# Side-chain replacements in a nanobody against N-alpha-acetyltransferase 40

The nanobody covered a surface of N-alpha-acetyltransferase 40, from Gammaproteobacteria, where strands met helices and loops. The strands presented aromatic rings, a glutamate and backbone groups available for hydrogen bonding, while the helices added a mixture of polar and aliphatic side chains.

Target sequence: MSFIPSNDFETSLNISEQLMLGYYQENDLEWKRQKRYELLATIEHFHITREGAVAGFFAYAFRERHLYLYDLQILPEYQSQGLGSSIMRHLMTVAESTPLKTIKLCVFKSNTAAYNFYMRLGFEFYEELNVVYRLIYRKA

Starting nanobody: QLQLVESGGGLVQAGGSMRLSCAASGSVEYGFWGWHRQAPGKQRELVAAIAYKSTAYDDSVKGRFTISRDNTKNTVYLQMNSLKVEDTAVYYCARVDVSPSNKIYWGQGTQVTVSS

Predicted complex (target, then binder):
């Protein structure tokens, strides 16, 4: 498995749309692909590759008081193989190597699998919004 | 083997400016780089970090220090303005490996001394 910096945002948007469009639709939210493309072009963006194939992607940025994880997606055929955990351990190391020391993200309330994944990694709930929970990781 | 060599340190008056350079033996275009400092008798602290598109700064240097890179010269910079005596330290360049190992590569350090 490798983390490859990439400017191929279209492949990542295809993956994100495949995996997340249903959550947007069930919460009556519009999927704004062009706005997401523009975001990915301005932040840290990596493909996750396995044996030469794109298995997923993740995207983050340094913000004023935290590292913000905007998206982390693993294609179904690569799920449950520890890839998500490996990426999150890398991001925890990156966050600790910034002055900020923390990671923030949002997860849909209806996406209980993702919520449980982050909680097992030591994320904590800190705010509930209309359709999402906001989670934070703090290095001790 | 990735090698990092800092330069540009020296003696400067308070209120002055100085630019540190970190010459890398490989590409600096992608990856995570930081500048750290260690004052006498104190722990090493991170002051600035740069990824491909993002930067972060310690509160003590925000607005005064700027981290940047020049991909054509394989060099990472720290521009330090409005220097204070409290900025006196050995400054170290570092790179965090982008692999799951998360190994950190360090330079040898360069002394910055700010006199009143």

All structures and binding effects described here came from computation rather than experiment. Residues are numbered sequentially along each chain, not by an antibody scheme.

In the starting model, the binder's CDR2 lay against target Glu44 and Phe62, and its CDR3 reached the helix carrying target His90 and Thr93. Each round modified the running best, initially this design.

## Round 1: Phe32Asp and Asn102Pro

Together, Phe32Asp and Asn102Pro were predicted to be severely damaging. Binder Phe32, in CDR1, had rested against target Phe62, Val94, Ser97 and Thr98, while Asn102, in CDR3, had hydrogen-bonded to target His90 and Thr93. The variant could not be placed reliably. Burying a charge or losing hydrogen bonds could have been responsible, but the effects were not separated.

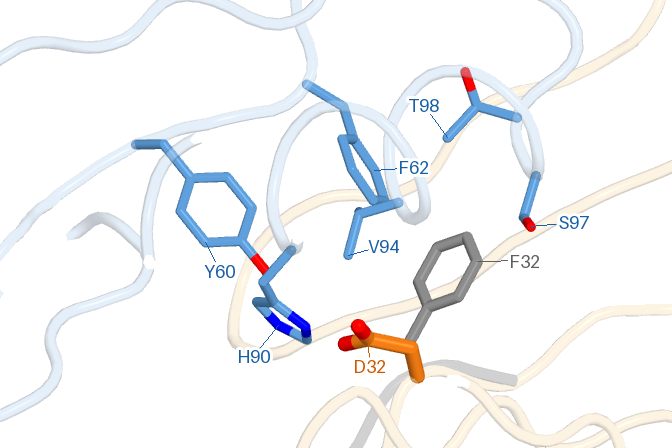
Phe32Asp laid onto the earlier pose near target Phe62 and Val94, with the old side chain gray, the new one orange and target residues blue. These views use one predicted model apiece and draw its polar contacts as dashes; a bond that most other predictions lack is treated as absent in the text.

## Round 2: Ala49Tyr

Computed binding went down with Ala49Tyr in CDR2. Alanine had touched target Thr98, and tyrosine reached Phe62 as well, but binder Ser54 lost its hydrogen bond to the target's Phe62 backbone. The ring may have gained its contact by displacing the loop.

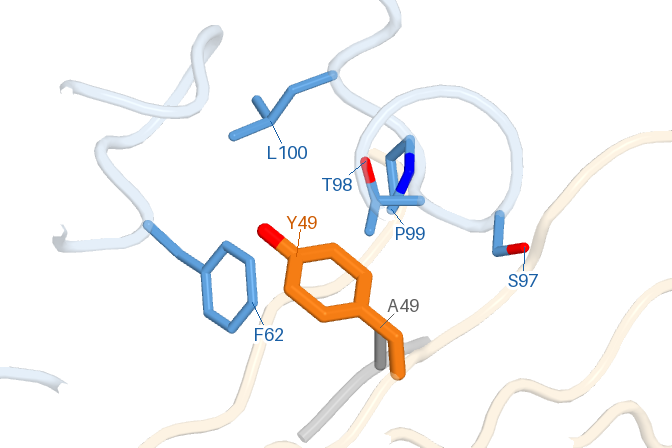
Ala49Tyr beside target Phe62 and Thr98.

## Round 3: Lys53Pro and Asp97Leu

The variant carrying Lys53Pro and Asp97Leu was predicted to bind far more weakly. In CDR2, Lys53 had hydrogen-bonded to the backbone of target Leu40, Ala41 and Ile43, and through its own backbone to Glu44; Asp97, in CDR3, had only grazed target His90. No dependable binding geometry emerged. Proline, which restricts the backbone and lacks an amide hydrogen, seemed a plausible cause, although neither replacement was tested alone.

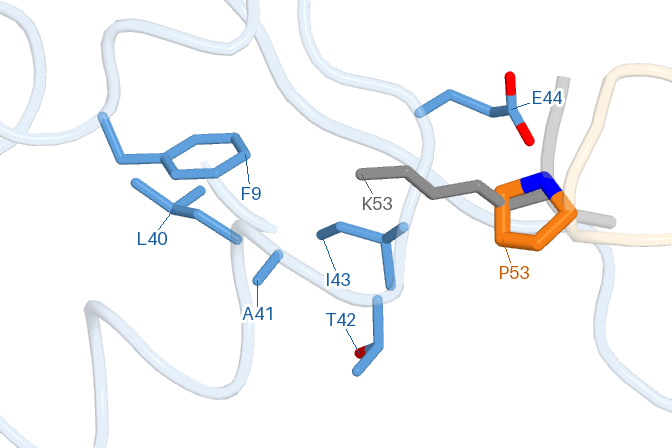
Lys53Pro superimposed on the earlier pose, alongside target Leu40 to Glu44.

## Round 4: Ala49Ile

Ala49Ile was computed to be strongly unfavorable. Alanine's methyl group had fitted against target Thr98, whereas the isoleucine variant found no convincing position. Taken with the tyrosine result, this suggested a cramped site, perhaps especially intolerant of branching near the backbone.

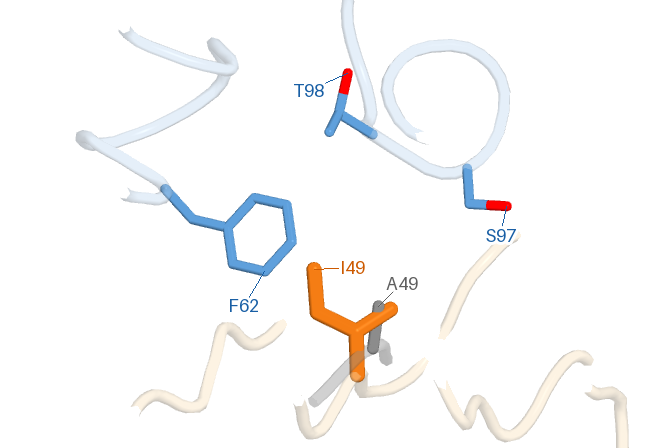
Ala49Ile near target Phe62, Ser97 and Thr98.

## Round 5: Ile50Leu

The CDR2 replacement Ile50Leu was predicted to be tolerated, with no clear gain. Both isomers only brushed target Phe62, so moving the branch probably altered little at the interface. The starting design remained the running best.

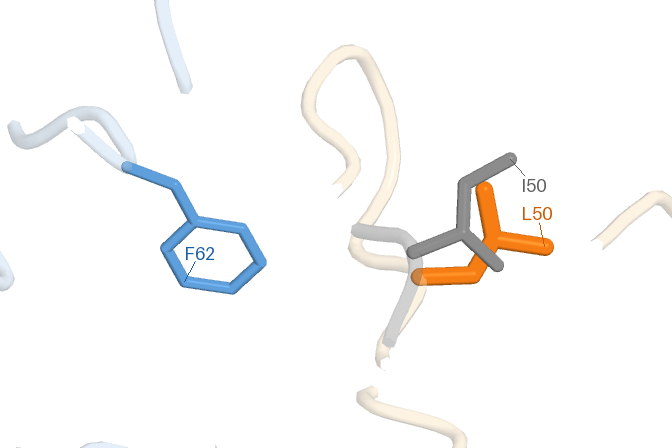
Ile50Leu with target Phe62.

## Round 6: Asn102Ser

With Asn102Ser, computed binding went up sharply. Serine kept the hydrogen bond to target His90 and still touched Thr93, though it no longer hydrogen-bonded there. Meanwhile, binder Val98 gained contact with target Phe46 and His90. The shorter side chain may have let CDR3 settle closer, exchanging a polar interaction for better packing. This variant became the running best.

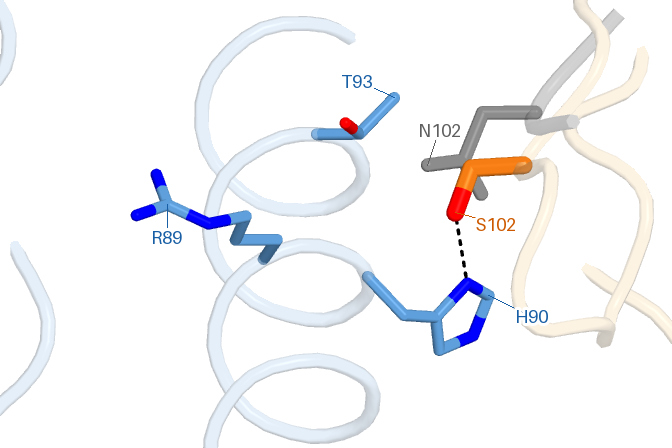
Asn102Ser facing target Arg89, His90 and Thr93.

## Round 7: Ser54Thr

Ser54Thr in CDR2 left computed binding essentially unchanged. Threonine preserved the side-chain and backbone hydrogen bonds to target Glu44 and the contact with Phe62, presumably because it too carries a hydroxyl. It also touched target Ala61 and bonded to the Phe62 backbone, without evident benefit. Serine was retained.

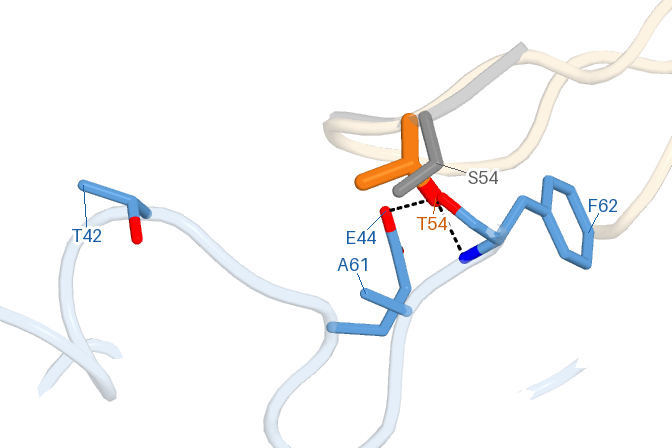
Ser54Thr among target Glu44, Ala61 and Phe62.

## Round 8: Val96Leu

The Val96Leu variant was predicted to bind more tightly. At this CDR3 position, valine had only skimmed target His90, Thr93, Val94 and Ser97, whereas leucine sat against Thr93 and Val94. Its longer reach apparently closed a gap beside the helix, outweighing the lost contact between binder Ile104 and target Thr93. Leu96 joined Ser102 in the running best.

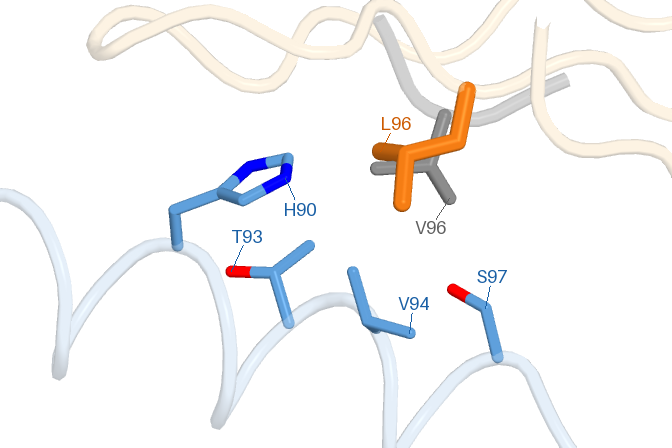
Val96Leu next to target Thr93 and Val94.

## Round 9: Val98Ile and Ser99Asp

Pairing Val98Ile with Ser99Asp in CDR3 was computed to be unfavorable. Isoleucine kept valine's contacts with target Phe3 and Phe46 but lost His90, while aspartate preserved serine's backbone hydrogen bond to that histidine. Binder Lys62 no longer lay close to the like charge of target Arg65, yet any relief was insufficient. Either poorer packing or the added carboxylate could have explained the decline.

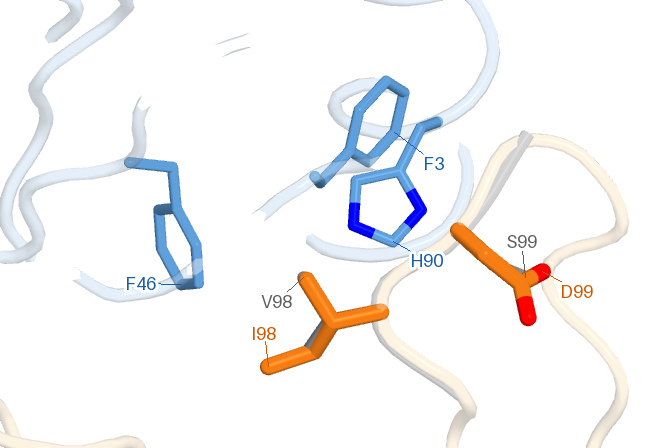
Val98Ile and Ser99Asp with target Phe3, Phe46 and His90.

## Round 10: Ala56Gly

Computed binding went down steeply with Ala56Gly. This CDR2 alanine had nestled against target Phe62 and Leu100; glycine made only marginal contact with Phe62 and Pro99. Removing the methyl group probably left a hydrophobic gap and may also have loosened the backbone.

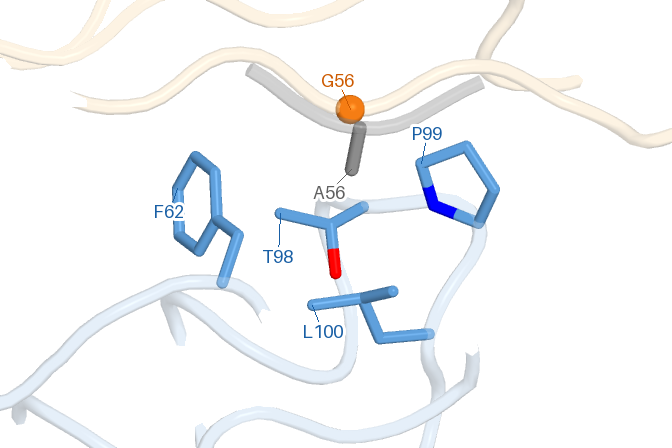
Ala56Gly near target Phe62, Pro99 and Leu100.

## Round 11: Ala51Gly

Ala51Gly, also in CDR2, was predicted to be neutral. Alanine's contacts with target Glu44 and Phe62 became faint, and binder Lys53 lost its bond to the target's Ile43 backbone. However, binder Phe32 exchanged target Ser97 and Thr98 for Glu44, Phe46 and Tyr60, which may have compensated. The running best was unchanged.

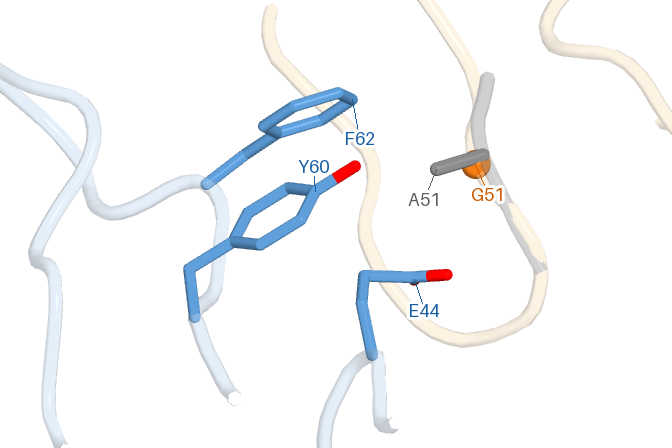
Ala51Gly beside target Glu44, Tyr60 and Phe62.

## Round 12: Tyr30Pro and Ala51Gly

Combining Tyr30Pro with Ala51Gly was predicted to be advantageous. In the running best, Tyr30 of CDR1 had no persistent target contact, whereas proline lay against target Pro5. Glycine again made little contact with target Glu44 and Phe62, and binder Lys53 again lost its bond to target Ile43, but binder Ser54 gained packing against target Glu44.

Because Ala51Gly alone had been neutral, the gain probably arose from proline, by itself or in concert with glycine. Its compact ring may have supplied nonpolar contact while stiffening CDR1. Both replacements were carried forward.

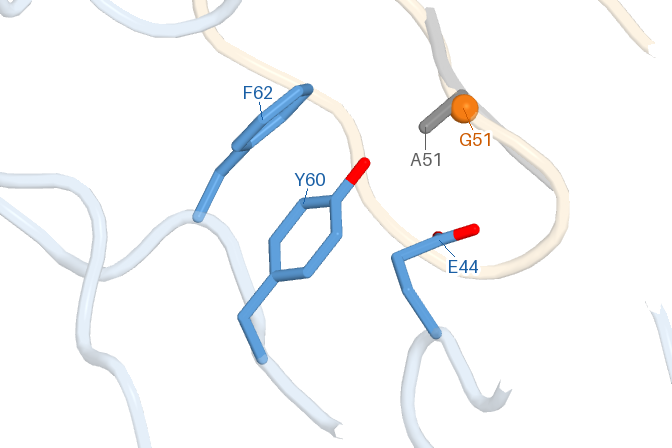
The Ala51Gly member of the pair, with target Glu44, Tyr60 and Phe62.

## Round 13: Gly51Lys

Gly51Lys was computed to be highly unfavorable. Glycine had lain just within reach of target Glu44 and Phe62, and the lysine variant yielded no trustworthy complex. Although a nearby glutamate might seem to invite a salt bridge, a site that accepted alanine and glycine probably lacked room for a long, charged chain.

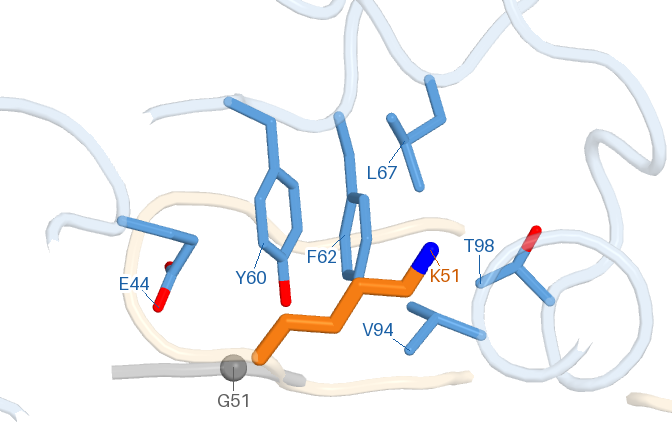
Gly51Lys overlaid on the earlier pose, among target Glu44, Tyr60, Phe62 and Val94.

## Round 14: Ser54Thr

On the updated running best, Ser54Thr was again predicted to be tolerated, without advantage. Here both residues hydrogen-bonded to target Glu44 and the Phe62 backbone and touched Ala61 and Phe62, although threonine lost serine's packing against Glu44. The shared hydrogen bonds seemed to matter more than the extra methyl, and serine stayed.

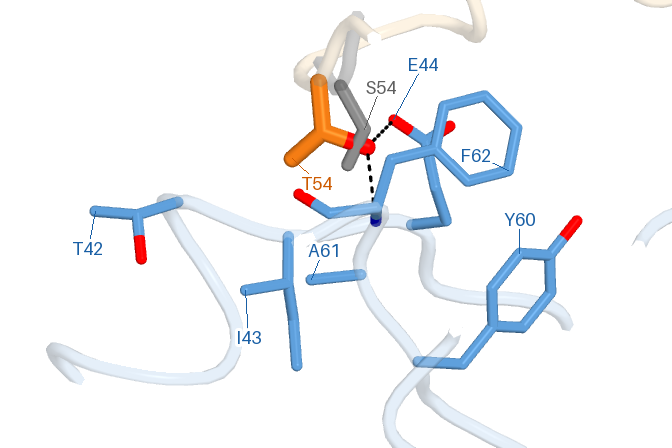
Ser54Thr alongside target Glu44, Tyr60, Ala61 and Phe62.

## Round 15: Lys53His

Computed binding held steady with Lys53His. Histidine gave up lysine's hydrogen bond to the target's Ala41 backbone but kept the contacts with Thr42 and Ile43 and the main-chain bond to Glu44. Lysine's charged tip therefore appeared dispensable, though the replacement was not adopted.

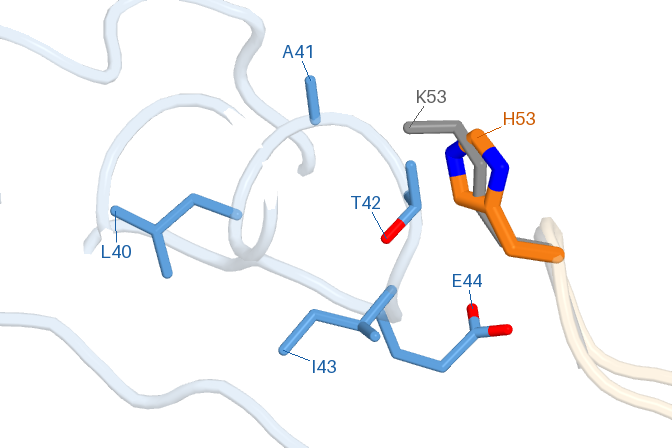
Lys53His beside target Ala41, Thr42, Ile43 and Glu44.

## Round 16: Val98Tyr

The Val98Tyr variant was predicted to bind more weakly. Tyrosine still touched target Phe3 and Phe46 and reached Pro5, but it lost His90, and binder Tyr52 lost contact with target Phe46. The ring may have crowded this aromatic patch. Both variants with a larger residue here gave up target His90, suggesting that valine better fitted the space between strands and helix.

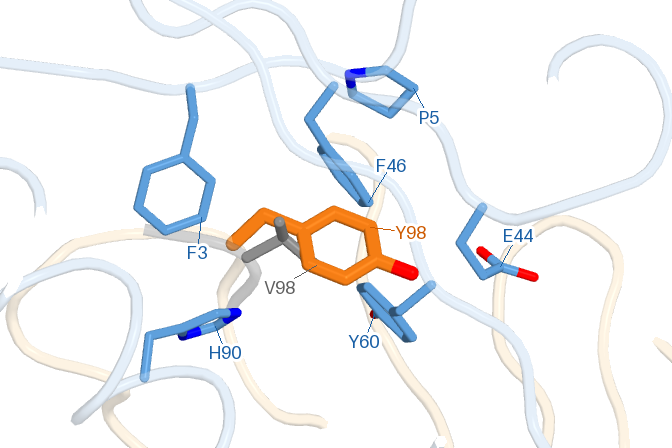
Val98Tyr among target Phe3, Pro5, Phe46 and His90.

## Round 17: Thr55Val

Thr55Val in CDR2 made no appreciable difference to computed binding and was not kept. These similarly shaped residues both made only glancing contact with target Phe62, so the hydroxyl probably contributed little.

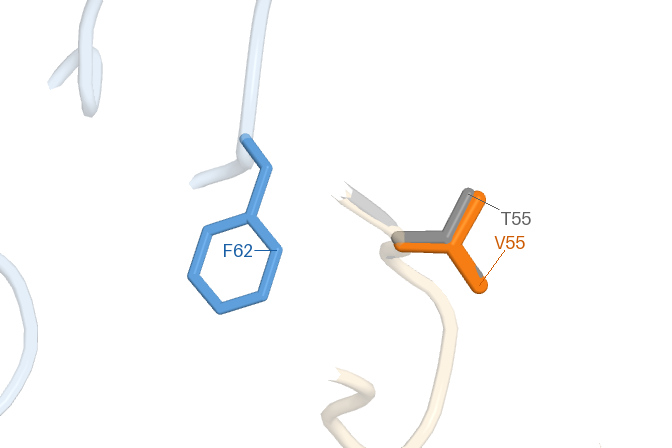
Thr55Val near target Phe62.

## The combined design: Tyr30Pro, Ala51Gly, Val96Leu and Asn102Ser

The best design overall emerged from round 12 and was predicted to bind far more tightly than the starting nanobody, with a confidently modelled interface.

Final sequence: QLQLVESGGGLVQAGGSMRLSCAASGSVEPGFWGWHRQAPGKQRELVAAIGYKSTAYDDSVKGRFTISRDNTKNTVYLQMNSLKVEDTAVYYCARLDVSPSSKIYWGQGTQVTVSS

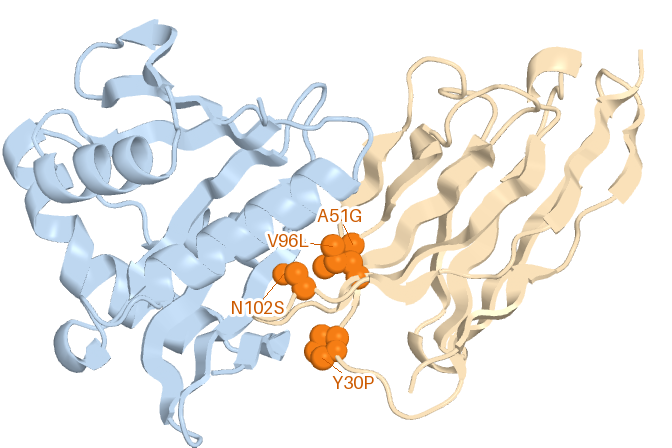
The whole final complex, with the target pale blue, the binder pale orange and side chains differing from the start as orange spheres.

The predictions favored a CDR2 anchored to target Glu44 through the backbone of binder residues 52 to 54, with serine or threonine supplying a hydroxyl at 54 and either lysine or histidine at 53. Around target Phe62 and Thr98, they favored small binder residues: alanine at 49 and 56, and glycine or alanine at 51. Binder Phe32 and Leu46 added hydrophobic contact, though neither was varied alone.

Along the target's His90 to Val94 helix, the preferred CDR3 offered a short, polar serine at 102 and a longer, aliphatic leucine at 96, with valine at 98 spanning target Phe3, Phe46 and His90. Proline at binder position 30, facing target Pro5, was favored in combination with Gly51.

The predictions argued against bulky side chains at binder positions 49, 51 and 98, and against removing the methyl at 56. Less certainly, since the evidence came from paired replacements, they disfavored aspartate at 32 or 99, leucine at 97, and proline at 53 or 102.